Mutating a minibinder against YsnE

The starting design was a 90-residue minibinder that sat with its strands and neighboring loops against YsnE, a putative N-acetyltransferase from Bacillales. Nothing here was measured: the structures were predicted, and every binding outcome was inferred from them.

Starting design: QKRRFYKLSVRVDGEEFDLLLRKVEKDVYILQFANSEGDIIAALKLRFGEGVEVLSLKSAKPLTADEIKEVFEALEKALPRLIKFVEENR

Target: MQIKIDKIEEQVVIDFLKDHMYQLSLESPPESNHYLGIDELKREDVTFWTAWEDGELLGCGAIKEIEAGHGEVKSMRTSSKHLRKGVGKQILLRIIESAKLRGYHRISLETGSLQAFIPAQKLYESCGFTYCAPFADYQEDPNCVFMTLLLEENSEK

At an acidic patch on the target, binder R3 and R4 formed salt bridges with E44 and E65, respectively, with binder F5 and K7 alongside. Binder R22 also reached target E65, and binder D18 paired with target K7. Binder I30, Q32, D39, I40, A43 and A60 lined the target helix bearing R94, E97, S98, L101 and R102, while binder G38 met a target strand at I5.

Round 1. R to D at position 4 was predicted to bind worse than the starting design. The arginine had formed a salt bridge with target E65, and with aspartate the binder could not be placed reliably. Putting a negative charge beside an acidic patch probably turned attraction into repulsion.

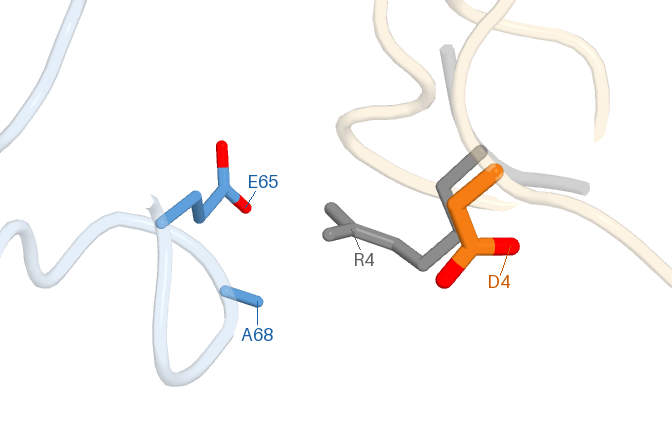
R to D at position 4 near target E65 and A68, with the old side chain gray, the new one orange and target residues blue. Each close-up shows one of several predicted models, with close polar atoms joined by dashes; the description keeps to bonds found in a majority of the models.

Round 2. G to W at position 38 left predicted binding about the same and was not kept. Glycine's backbone hydrogen bond to target I5 disappeared, tryptophan found no lasting partner, and binder I40 left target I5 and S98. New contacts may have compensated: binder S9 and E16 engaged target K7, and binder S36 rested against target K4.

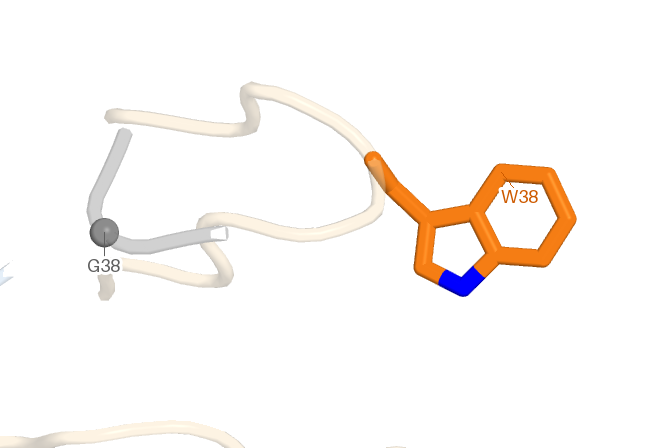
G to W at position 38, with the old binder overlaid on the new pose and no target residue close enough to draw.

Round 3. R to K at position 22 underperformed in silico. Arginine had paired with target E65, hydrogen-bonded to the backbone of R102 and leaned on Y104, whereas the lysine variant's placement was uncertain. Since the charge was preserved, the site probably depended on arginine's broad guanidinium group, which can bond in several directions at once.

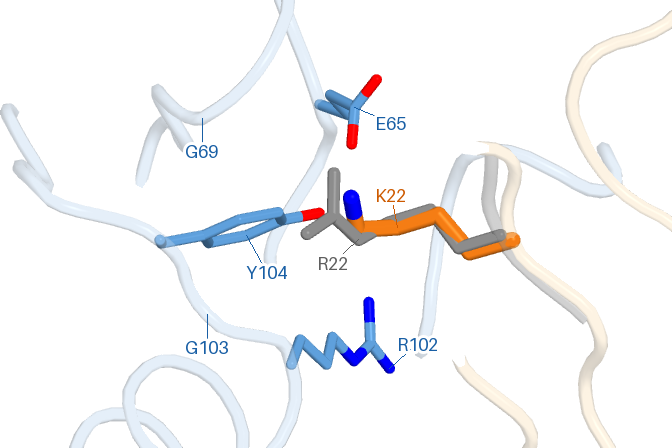
R to K at position 22, near target E65, R102 and Y104.

Round 4. K to L at position 58 was computed to be neutral, so the starting design remained the current lead. Lysine had only grazed target L101, E153 and N154, while leucine settled against N154. That hydrophobic contact with a polar loop residue apparently added little.

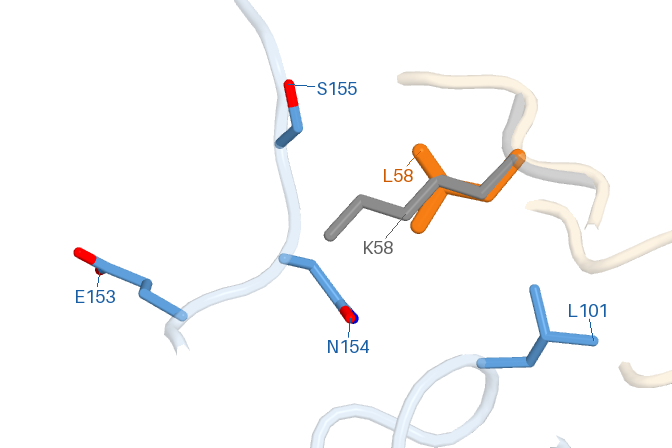
K to L at position 58, beside target L101, E153 and N154.

Round 5. R to I at position 4 was computed to be unfavorable. Isoleucine could not replace the salt bridge to target E65, and no dependable arrangement of the complex emerged. Removing the positive charge, even without reversing it, seemed enough to do harm.

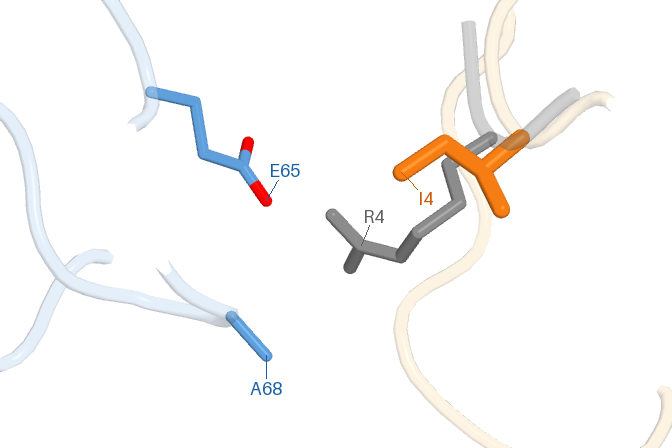
R to I at position 4, with target E65 and A68.

Round 6. With R to L at position 4, the design was predicted to bind worse. The partner for target E65 was gone, and the binder's position was again unresolved. Aspartate and two differently shaped hydrophobic residues had now fallen short, suggesting that arginine's charge and reach mattered here.

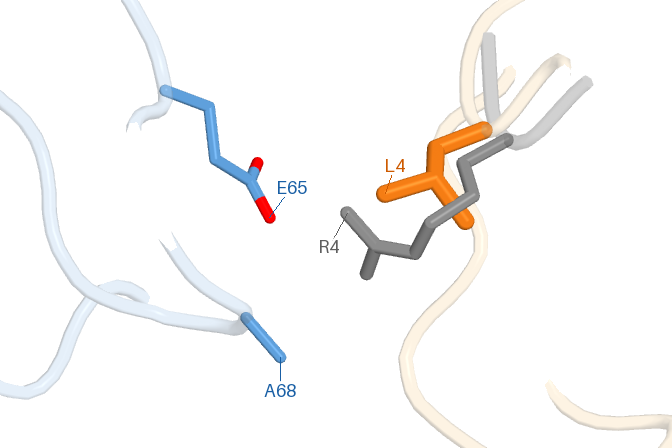
R to L at position 4, with target E65 and A68.

Round 7. F to I at position 5 outperformed the starting design in silico and became the current lead. Isoleucine lay against target E44, D45 and E65, just as phenylalanine had, so the contacts alone did not explain the gain. A smaller, beta-branched side chain may have suited both the available space and the binder's strand.

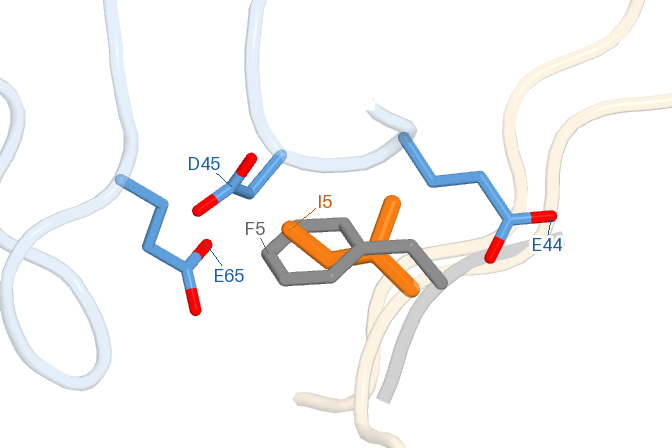
F to I at position 5, facing target E44, D45 and E65.

Round 8. E to K at position 25 was predicted to bind better and was carried forward. Glutamate had made no consistent contact, and lysine merely brushed target K157, which did not account for the improvement. A longer-range effect of the binder's more positive charge was one possibility.

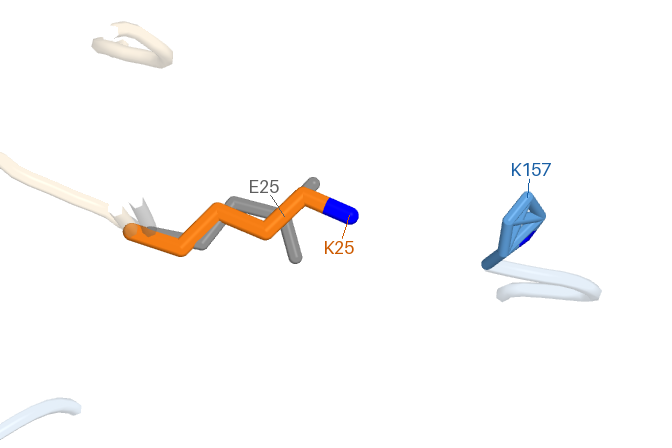
E to K at position 25, near target K157.

Round 9. Q to T at position 32 was computed to be favorable and joined the current lead. Glutamine had hydrogen-bonded to target S98 and R102. Threonine gave up those bonds and nestled against R102, while binder I40 gained contact with target L101. The shorter, strand-friendly residue may have let the binder fit the target helix more closely.

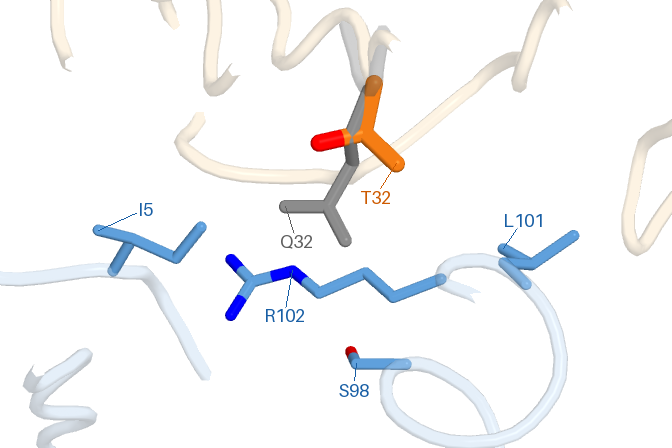
Q to T at position 32, with target S98, L101 and R102.

Round 10. K to Q at position 7 underperformed the current lead in silico. The binder's lysine had hydrogen-bonded to the backbone of target R43 and V46 and lain against E44. Glutamine bonded to E44 and V46 instead, and binder G38 lost its backbone bond to target I5. A positive charge probably suited this cluster of backbone oxygens better than a neutral amide.

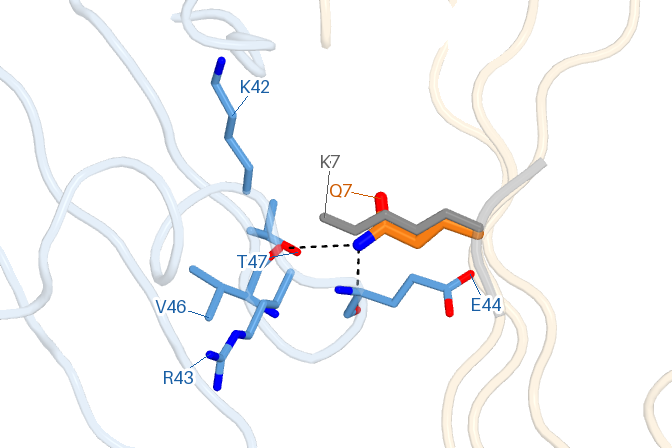
K to Q at position 7, beside target R43, E44 and V46.

Round 11. E to Q at position 70 made no appreciable difference to predicted binding and was set aside. Neither side chain on this binder helix held any contact with the target, which likely explained why removing the charge mattered so little.

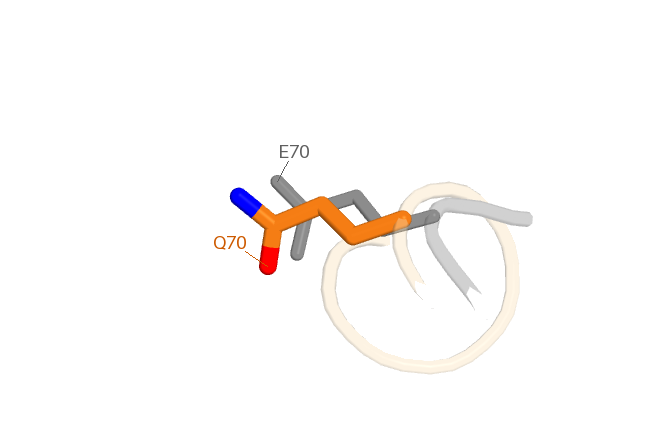
E to Q at position 70, with no target residue near enough to show.

Round 12. L to R at position 20 was predicted to bind worse. Leucine, on the binder's second strand, had rested against target R102. Arginine kept that contact and added a hydrogen bond to target Y104, but brought its positive charge close to that of R102. The repulsion presumably outweighed the new bond.

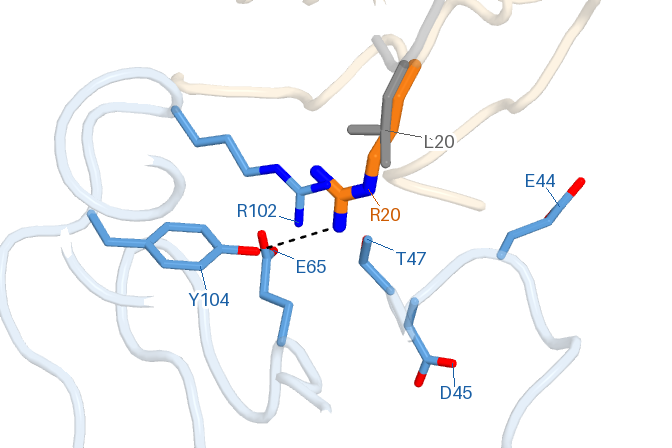
L to R at position 20, near target R102 and Y104.

Round 13. A to Y at position 34 was computed to be unfavorable. Alanine had only skimmed target I5, whereas tyrosine pressed against I5 and S98 and hydrogen-bonded to S98 and R102. Further contacts appeared with target K7, R94 and E97. However, binder T32 lost target R102, and binder G38 and I40 lost their hold on target I5, so the large ring may have displaced more useful interactions than it created.

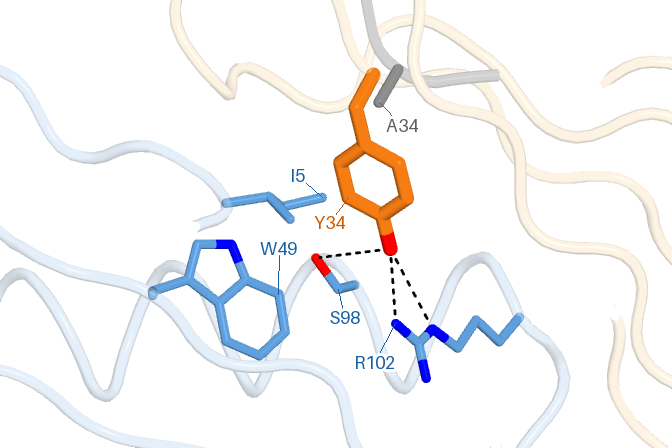
A to Y at position 34, among target I5, W49, S98 and R102.

Round 14. L to I at position 20 was predicted to bind far worse. Leucine's contact with target R102 gave way to a glancing one with T47. Binder R22 also lost its packing against target E65 and its hydrogen bonds to the backbone of R102 and G103, ending up near the charge of R102. Merely moving a side-chain branch seemed to have unsettled the neighboring arginine's network.

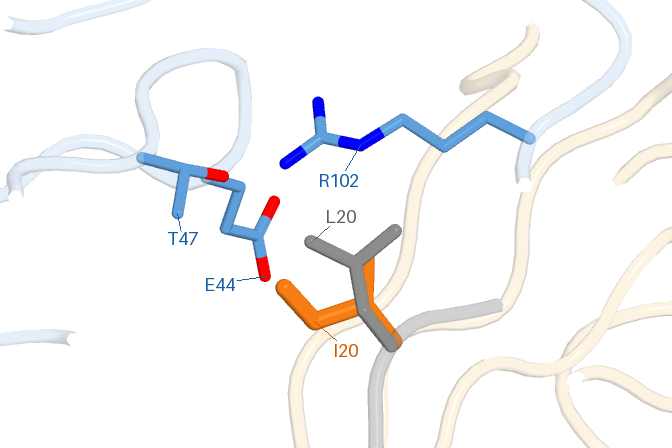
L to I at position 20, with target E44, T47 and R102.

Round 15. In silico, G to K at position 38 underperformed the current lead. The backbone hydrogen bond to target I5 was lost, and lysine made only faint contact with target K4 and I5. Tryptophan had lost the same bond without a predicted penalty, perhaps because it came with compensating contacts that lysine lacked.

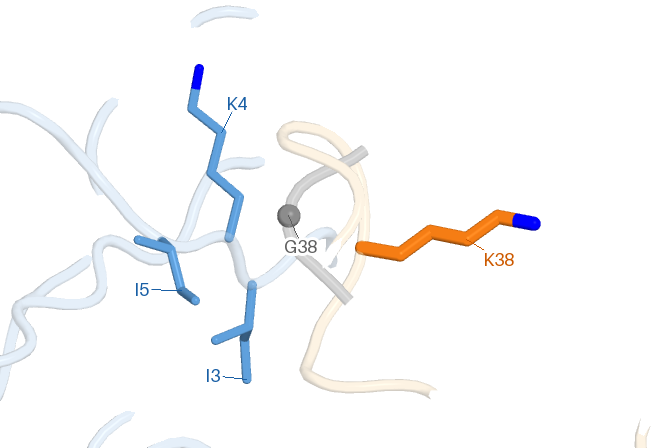
G to K at position 38, beside target I3, K4 and I5.

Round 16. I to Y at position 5 was computed to be strongly unfavorable. Tyrosine kept isoleucine's contacts with target E44, D45 and E65 and even added a hydrogen bond to E65, so no lost contact explained the drop. Together with the phenylalanine result, this suggested that aromatic bulk fitted poorly, with the hydroxyl possibly adding to the crowding.

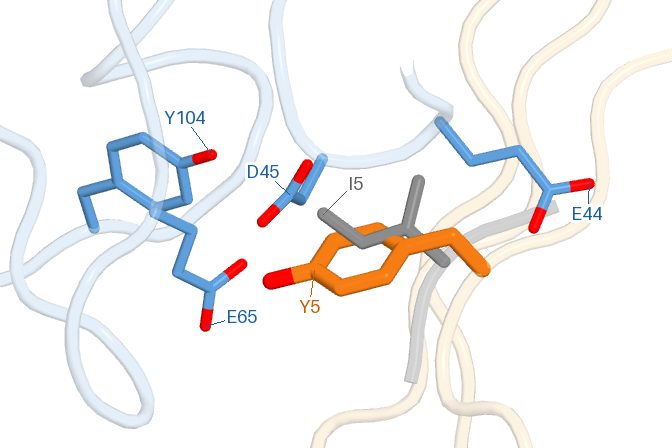
I to Y at position 5, near target E44, D45, E65 and Y104.

Round 17. I to Y at position 30 underperformed in silico by a wide margin. Isoleucine, on the binder's third strand, had sat against target R102, and tyrosine touched both R102 and G103. The contacts left the loss unexplained, though the ring may have been too large for this spot at the end of the target helix.

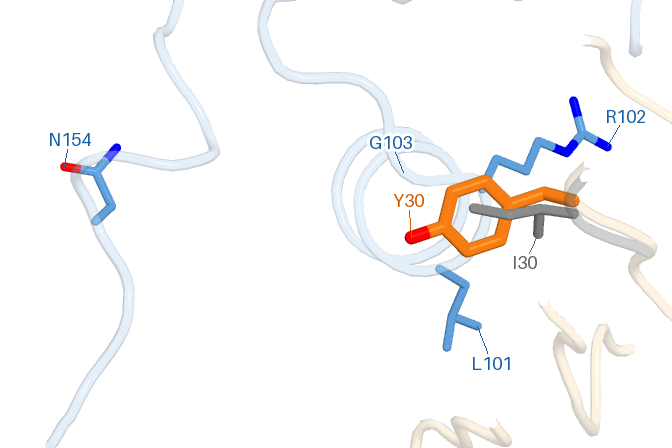
I to Y at position 30, with target L101, R102 and G103.

The best design overall was the one reached in round 9, carrying three mutations: F to I at position 5, E to K at position 25 and Q to T at position 32. It was predicted to bind far better than the starting design, and its interface was modelled with confidence.

Final design: QKRRIYKLSVRVDGEEFDLLLRKVKKDVYILTFANSEGDIIAALKLRFGEGVEVLSLKSAKPLTADEIKEVFEALEKALPRLIKFVEENR

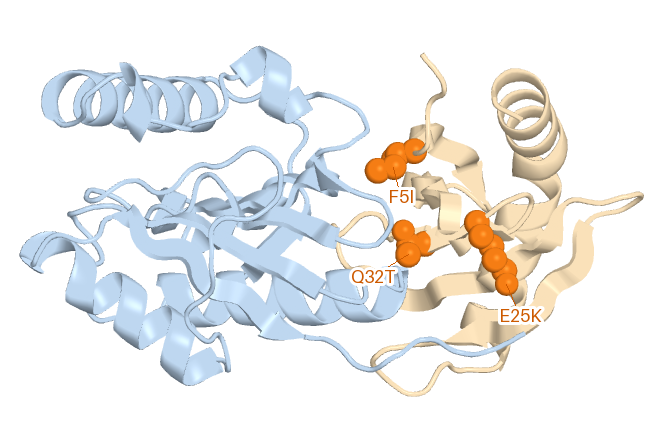
The final complex, with the target pale blue, the binder pale orange and the mutated side chains as orange spheres.

At the target's acidic patch, the predictions favored positive binder side chains: arginine at positions 4 and 22 for target E65, and lysine at 7 for the backbone around target E44. Even lysine at 22 was a poorer substitute. Position 5 did best with isoleucine rather than an aromatic ring.

Around target R102, they favored compact, uncharged binder residues of particular shapes: leucine at 20, isoleucine at 30 and threonine at 32. Near target I5, alanine at 34 and glycine at 38 were never bettered. Lysine at 25 was preferred for unclear reasons, and the salt bridges from binder R3, D18 and D39 persisted but went untested. The changes to avoid, by these predictions, were removing the positive charges at 4 or 7, placing a positive charge or a beta branch at 20, and introducing tyrosine at 5, 30 or 34, even where it added contacts.